The target is the Fe-S cluster assembly protein HesB from Paenibacillaceae, possibly a single domain of it: MDFKMISKNAQYAAEDVLKSHIETAYRAAVGDDACEVSIASAIFDKDGVSFKAIALIFDQGGTIDFTGLIDFDLNVMLLLPEG

The starting binder is a nanobody (VHH): QVQLVESGGGLVQPGGSLRLSCAASRSSSKILYMGWYRQAPGKERESVASHFFTGMTDYADSVKGRFTISRDNAKNTVYLQMNSLKPEDTAVYYCTTLLRGRNELSWGQGTQVTVSS

Backbone model:
């Protein structure tokens, strides 16, 4: 078993879970499922993760940059542009 | 509950500088986020600068390169250094924080910043 292969697969799985959590929270916060979220950067700590993310808005074709955090008690906080 | 005490606001000419400070009272819960929002007359409140427990920072595009957020973890204090101030920066500036285990920001009472000739 290739050590690098295991590490790469674990990284992809963690990124997918993080993306899914952030995307679900974003869709709920704005009331719009017609969007996809990608993670621009994330910093992990023993207490949680902070992130910068981008929402692609399907209907309008624009993007919205936002930040937030997830603590390891599973609370999600998004800092969205006002609107 | 956490109490936030802001200071450093005032009247300044365009091109000038101000430094805002916000001290959070001691709490048994870890502070995950401290930041600054502002609200100008007739506008919605907006995020200006953010400092996360991870050391990550972020800024509104309108202040990038001019404003710098920093934190003294020992004092639970965040600072906002505001340089090259413009009339458009005139607003009430609010300090905010998030404690671990809470789902809402706590807010200070705000400090007025006025940039005017």

The site is a sheet of target strands and their adjoining loops. It offers nonpolar side chains (I43, L69, M77, L79), small polar ones (S50, T67), several acids (D45, D47, D71, D73) and the lysines K46 and K52. The nanobody lays CDR2 across the strands, with CDR1 and CDR3 alongside. Numbering runs sequentially along each chain, not by an antibody scheme.

All structures and effects on binding described here are computed, not measured. Each step makes substitutions in the template, the best binder so far, and is compared with it.

## Step 1: S29L

S29, in the binder's CDR1, has no consistent contact with the target. S29L is expected to reduce affinity. The leucine finds no partner either, so the contacts do not explain the loss. The template is unchanged.

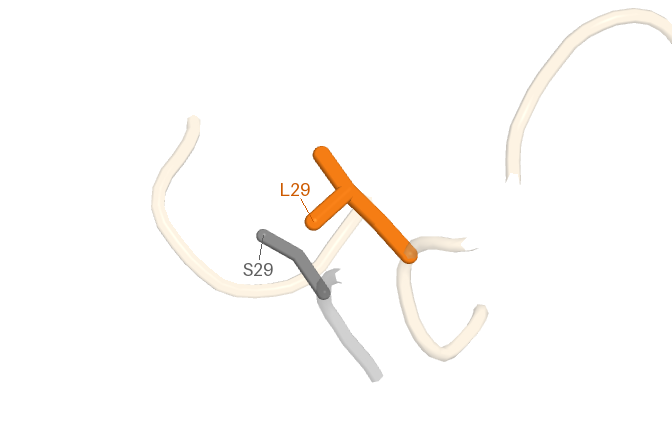
S29L, with the old side chain gray and the new one orange; target residues, blue in the close-ups, are too distant to appear here. Dashes in these pictures mark polar contacts in a single prediction; the text follows the consensus of the predictions, so the two can differ.

## Step 2: L105T

L105 in CDR3 rests against target M77. With L105T, predicted affinity is essentially unchanged. The smaller, more polar threonine only grazes M77, while binder K30 gains a salt bridge to target D45. Either the leucine contributes little or the two effects cancel. The substitution is not kept.

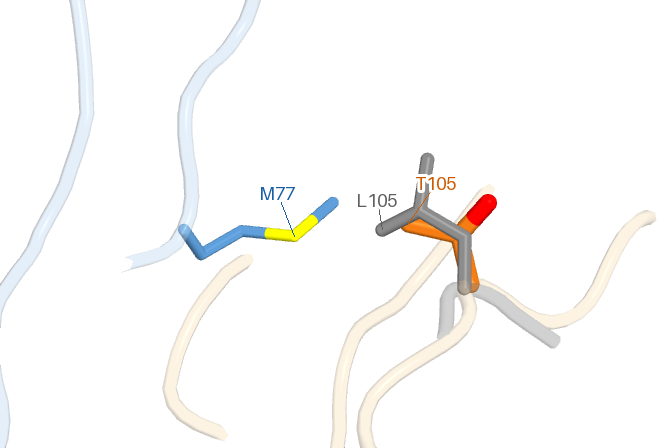
L105T beside target M77.

## Step 3: S29L+R102V+N103R+E104R

Binder S29 and R102 have no lasting contacts, and N103 and E104 in CDR3 just brush target M77. The variant comes out level in the prediction. R103 hydrogen-bonds to target N75 and V102 skims M77, while L29 and R104 hold on to nothing. This edge of CDR3 seems tolerant, though it may be offsetting the cost of S29L. The template stays.

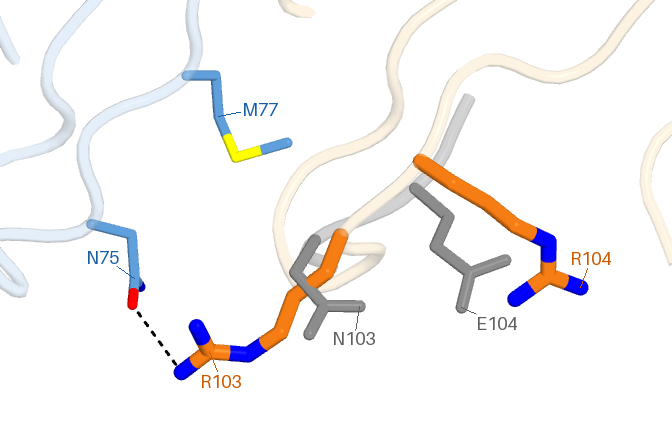
N103R and E104R with target N75 and M77.

## Step 4: F52E+F53I+T57I+D58E

All these positions are in CDR2. F52 covers target S50, T67, G68, L69 and L79, and F53 lies against D45, D47, G48, V49 and L69. The backbone of T57 hydrogen-bonds to target K52, while D58 forms a salt bridge with that lysine and touches T67.

Predicted affinity decreases sharply, and no reliable binding mode emerges. Burying a glutamate where F52 met a largely nonpolar surface is a plausible cause, but it cannot be separated from the other substitutions.

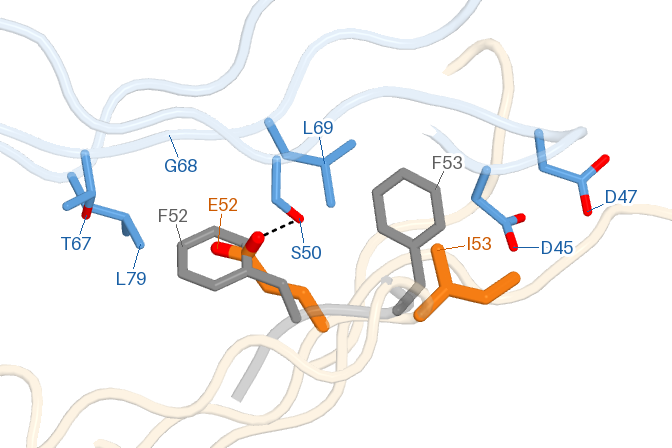
F52E and F53I with target D45, D47, S50, T67, G68, L69 and L79.

## Step 5: Y33F+F53L+T57S+L98F

Y33 in CDR1 leans on target L79, and L98 in CDR3 on L69 and M77. Binder F53 lies along the target's D45–V49 turn, and T57 bonds to K52 through its backbone. The set is predicted to destabilize the complex severely, leaving its arrangement uncertain. Each substitution is chemically mild, but together they may reshape too much of the packing surface.

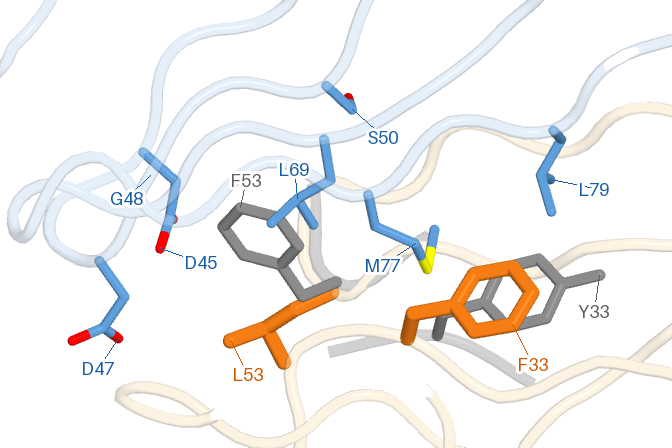
F53L and Y33F near target D45, D47, G48, S50, L69, M77 and L79.

## Step 6: K30I+F53G+T54F+R100L

Binder K30 forms a salt bridge with target D47, though it also sits near the like-charged K46, and R100 pairs with D47 and D73. F53 covers the turn, while T54 touches target I43 and hydrogen-bonds to S50.

This variant comes out far behind in the prediction and cannot be placed with confidence. It removes the salt bridges, the ring at 53 and the hydroxyl at 54 together, and any of these losses could matter.

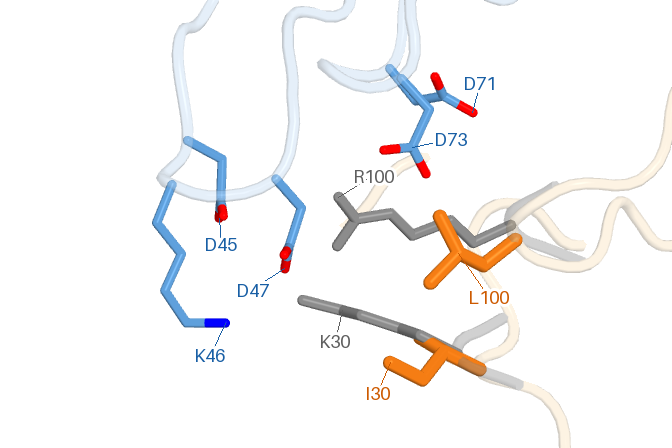
K30I and R100L laid onto the template's pose, near target D45, K46, D47, D71 and D73.

## Step 7: F52W

Binder F52 sits in the middle of the site, over target S50, T67, G68, L69 and L79. F52W is predicted to diminish binding. Tryptophan reaches the same residues, but binder L98 loses touch with target L69. The larger ring probably nudges its neighbours without finding new surface to cover, and phenylalanine remains.

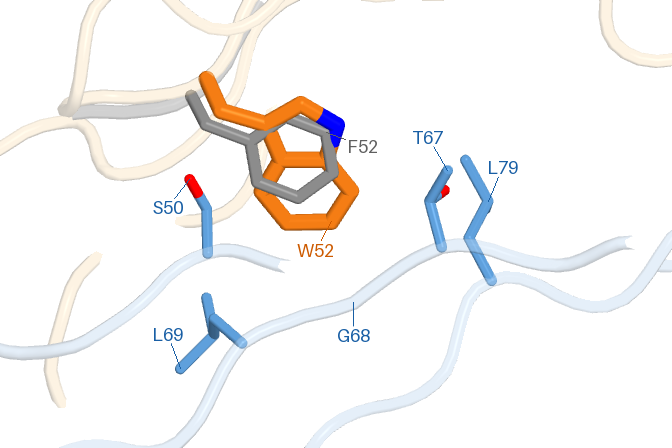
F52W against target S50, T67, G68, L69 and L79.

## Step 8: K30Y+F53S+T57H+R100K

In the template, K30 and R100 both pair with target D47, and R100 also with D73. F53 packs along the turn, and T57 bonds to target K52. Predicted affinity decreases.

Y30 makes no stable contact, and S53 trades broad packing for a hydrogen bond to target D45. K100 pairs with D47 but misses D73 and approaches the positive K46. H57 keeps the bond to K52, as a backbone interaction allows. Binder L32 and T54 pick up target D47 and D45 respectively, apparently too little compensation, so the template stands.

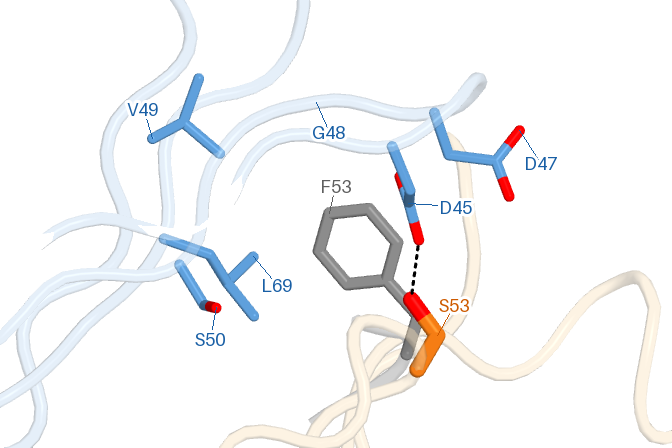
F53S with target D45, D47, G48, V49, S50 and L69.

## Step 9: S50T

The binder's own S50, in CDR2, makes only glancing contact with target L79. S50T is expected to reduce affinity greatly, and the model settles on no dependable pose. So faint a contact does not explain this. The added methyl group may crowd nearby binder residues that shape the interface.

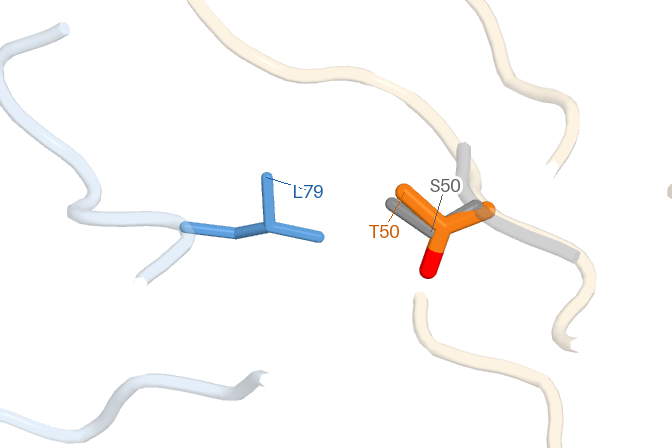
Binder S50T near target L79.

## Step 10: F52P

The ring of binder F52 spans the target strands from S50 to L79. F52P is predicted to destabilize the complex strongly, with no trustworthy docking. Proline removes the aromatic surface and restricts the CDR2 backbone. Taken with F52W, this suggests a position closely fitted to phenylalanine.

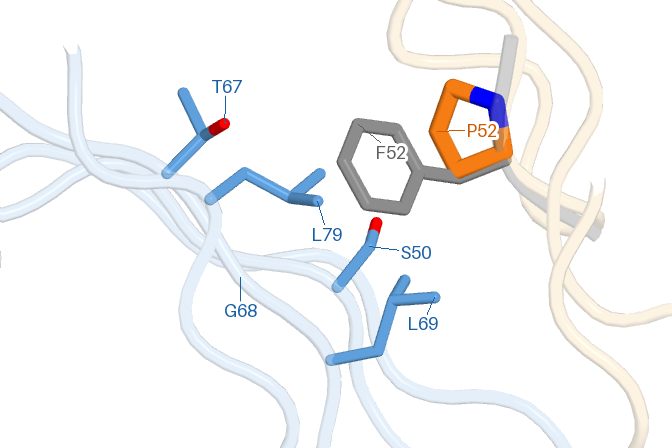
F52P with target S50, T67, G68, L69 and L79.

## Step 11: L98I

L98 in CDR3 contacts target L69 and M77. L98I is expected to enhance affinity. Isoleucine keeps both contacts, and the backbone of binder G101 gains a hydrogen bond to target D71. Branching closer to the backbone may set the loop in a better position while preserving nonpolar packing. This variant becomes the template.

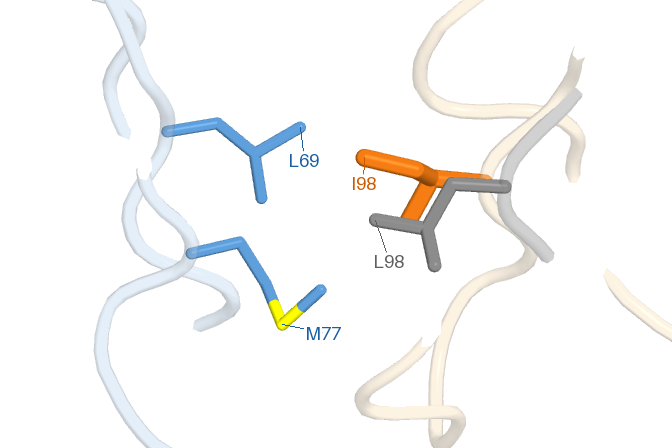
L98I against target L69 and M77.

## Step 12: F53M+R100H+N103T+E104R

Binder F53 now touches target D45, D47, G48 and V49, and R100 forms salt bridges with D47 and D73. N103 rests on target M77, which E104 only brushes. The combination comes out ahead in the prediction.

M53 keeps D47, G48 and V49. H100 gives up the salt bridges but nestles against target D71 and F72 and hydrogen-bonds to D73. T103 and R104 contact M77 much as their predecessors did. A compact ring may suit this loop better than a long arginine, though no substitution is tested alone. The whole set enters the template.

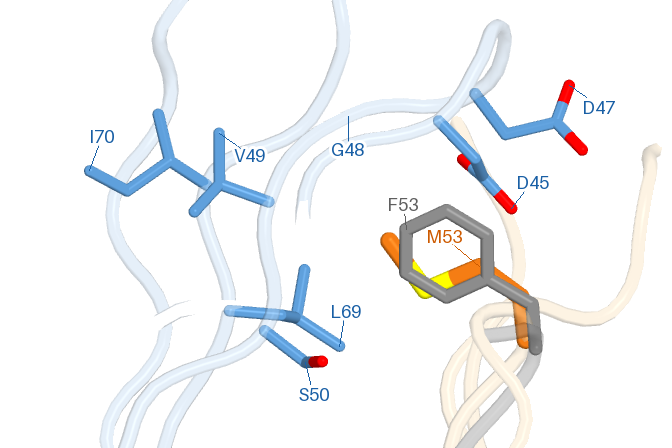
F53M with target D45, D47, G48, V49, S50, L69 and I70.

## Step 13: K30P+M53F+H100R+R102A

Binder K30 pairs with target D47, M53 lines the turn, H100 sits against D71, F72 and D73, and R102 grazes M77. These substitutions are predicted to diminish binding.

F53 regains target D45 and binder I98 picks up L69, while A102 still grazes M77. However, P30 has no partner, and R100 has only a salt bridge to D73. The lost lysine pairing and histidine packing are both candidate causes. The template is retained.

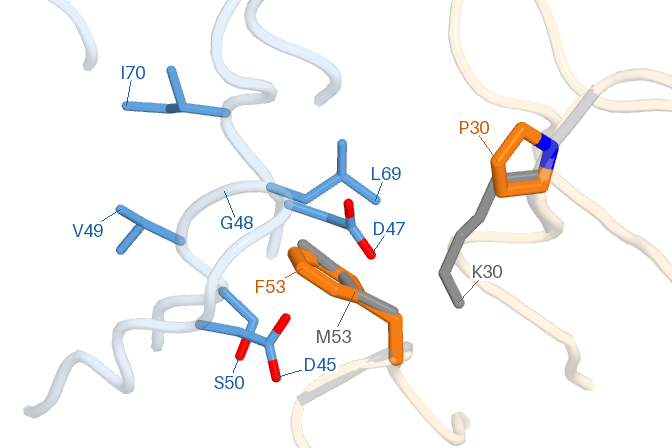
M53F and K30P near target D45, D47, G48, V49, S50, L69 and I70.

## Step 14: M56L

M56 in CDR2 stretches across target I43, S50, F51, K52 and T67. With M56L, predicted affinity falls steeply. Leucine keeps all of these except T67. Elsewhere, binder H100 loses target F72 and I98 gains L69, hinting at a shift of the whole binder. The long, unbranched methionine probably fits this surface in a way that a forked side chain cannot, and it stays.

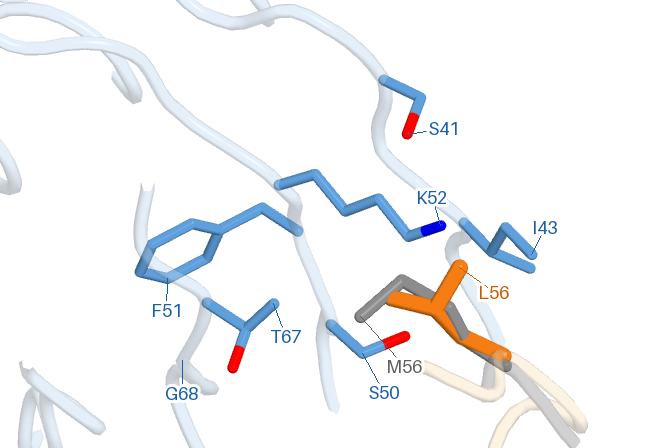
M56L among target S41, I43, S50, F51, K52, T67 and G68.

## Step 15: R102D

R102 in CDR3 scarcely reaches target M77. R102D leaves predicted binding about the same, and aspartate makes the same faint contact. Tolerance of a charge reversal suggests that this side chain mostly faces solvent. The template keeps arginine.

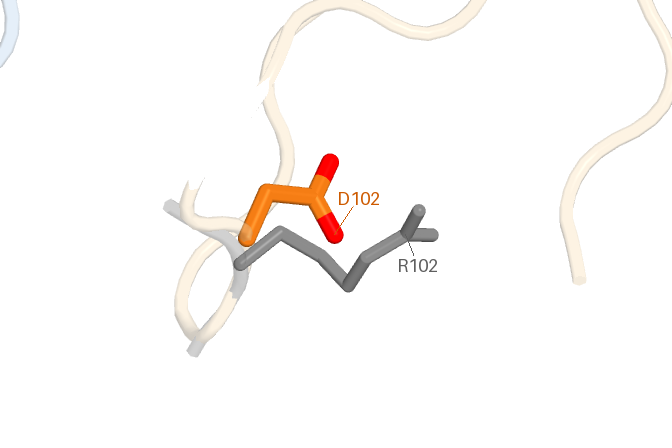
R102D, with no target residue near enough to be drawn.

## Step 16: S29G+M53F+H100R+T103N

Binder S29 lacks a partner, M53 lies on target D47, G48 and V49, H100 engages D71, F72 and D73, and T103 touches M77. The variant comes out behind in the prediction and is set aside.

G29 contacts nothing, F53 adds D45 and N103 keeps M77. R100 turns to a salt bridge with D47, leaving the histidine's site. Binder K30 is unaltered this time, which strengthens the suspicion that the pair M53F+H100R is costly.

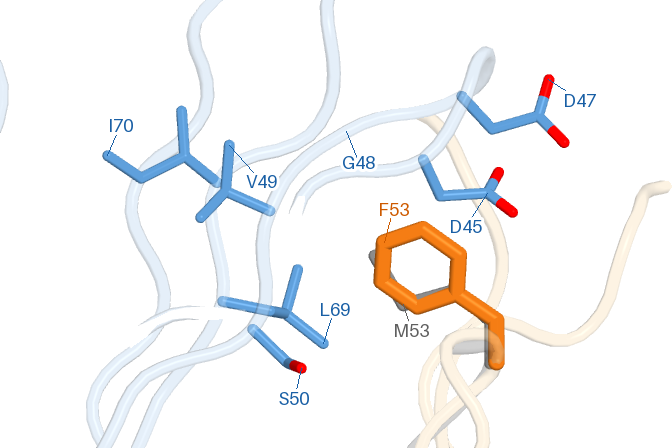
M53F with target D45, D47, G48, V49, S50, L69 and I70.

## Step 17: D58T

Binder D58 lies against target K52 and T67 and forms a salt bridge with the lysine. D58T is predicted to destabilize the complex. The neutral threonine hardly reaches either residue. Binder T57 also loses its backbone bond to K52, and F52 loses T67. The charge pair thus appears to pin this end of CDR2 to the target, and aspartate stays.

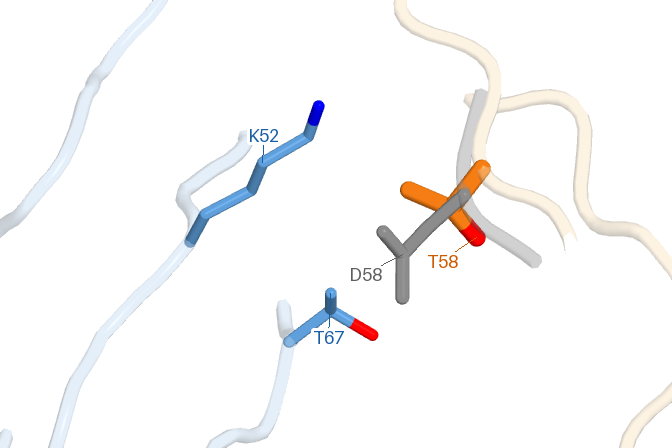
D58T beside target K52 and T67.

## Step 18: T54R+T57N+I98V+T103D

Binder T54 fits against target I43, D45 and S50, hydrogen-bonding to the serine. T57 bonds to target K52, while I98 and T103 both touch M77. The set is expected to reduce affinity drastically, and no convincing complex is modelled. As in step 6, a bulky residue replaces T54, so crowding is plausible, but the other substitutions may share the blame.

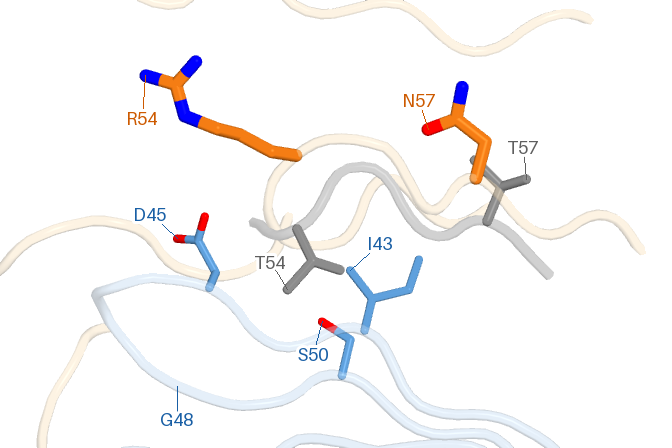
T54R and T57N near target I43, D45, G48 and S50.

## Step 19: M53F+I98L+H100R+T103K

Binder M53 follows the target's turn, H100 occupies the D71–D73 stretch, and I98 and T103 meet M77. Predicted affinity decreases, so the template holds.

F53 adds target D45 and L98 adds L69, while R100 pairs with D47 and K103 only skims M77. Undoing L98I probably contributes. Every variant restoring both F53 and R100 has also fallen behind, though none separates their effects.

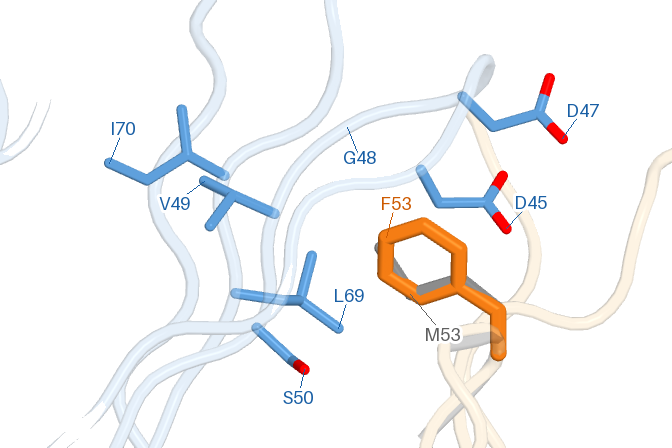
M53F beside target D45, D47, G48, V49, S50, L69 and I70.

## What the predictions favor

The best design is the template from step 12, carrying F53M+L98I+R100H+N103T+E104R: QVQLVESGGGLVQPGGSLRLSCAASRSSSKILYMGWYRQAPGKERESVASHFMTGMTDYADSVKGRFTISRDNAKNTVYLQMNSLKPEDTAVYYCTTILHGRTRLSWGQGTQVTVSS

It comes out ahead of the starting nanobody in the prediction, with a moderately confident interface. In this model the binder's framework also joins in, with Y37 against target G83 and a backbone hydrogen bond from S47 to target P81.

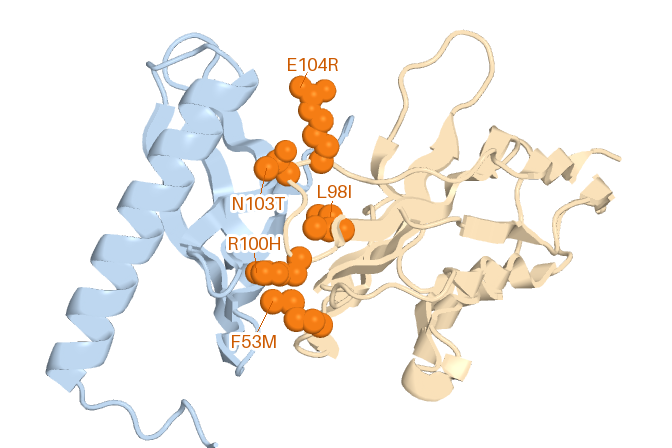
The final complex, with the target pale blue, the binder pale orange and the side chains that differ from the start as orange spheres.

The predictions favor a closely fitted CDR2 on the target's strands. The clearest preferences are phenylalanine at binder position 52 over target L69 and L79, methionine at 56 reaching from I43 to T67, and aspartate at 58 paired with K52. Binder position 50 prefers serine to threonine. A small hydroxyl side chain at 54, bonded to target S50, and lysine at 30, paired with D47, also seem worth keeping, though both were changed only in combinations.

In CDR3, the predictions favor isoleucine at 98 against target M77. Histidine at 100 against target D71–D73 and methionine at 53 along D47–V49 are supported as a pair rather than individually. Binder positions 102 to 105 appear comparatively permissive.

The changes to avoid are extra bulk or proline at 52, branching at 50 or 56, and loss of the acid at 58. In the core of this interface, the models reward exact shape, and even a conservative substitution can be costly.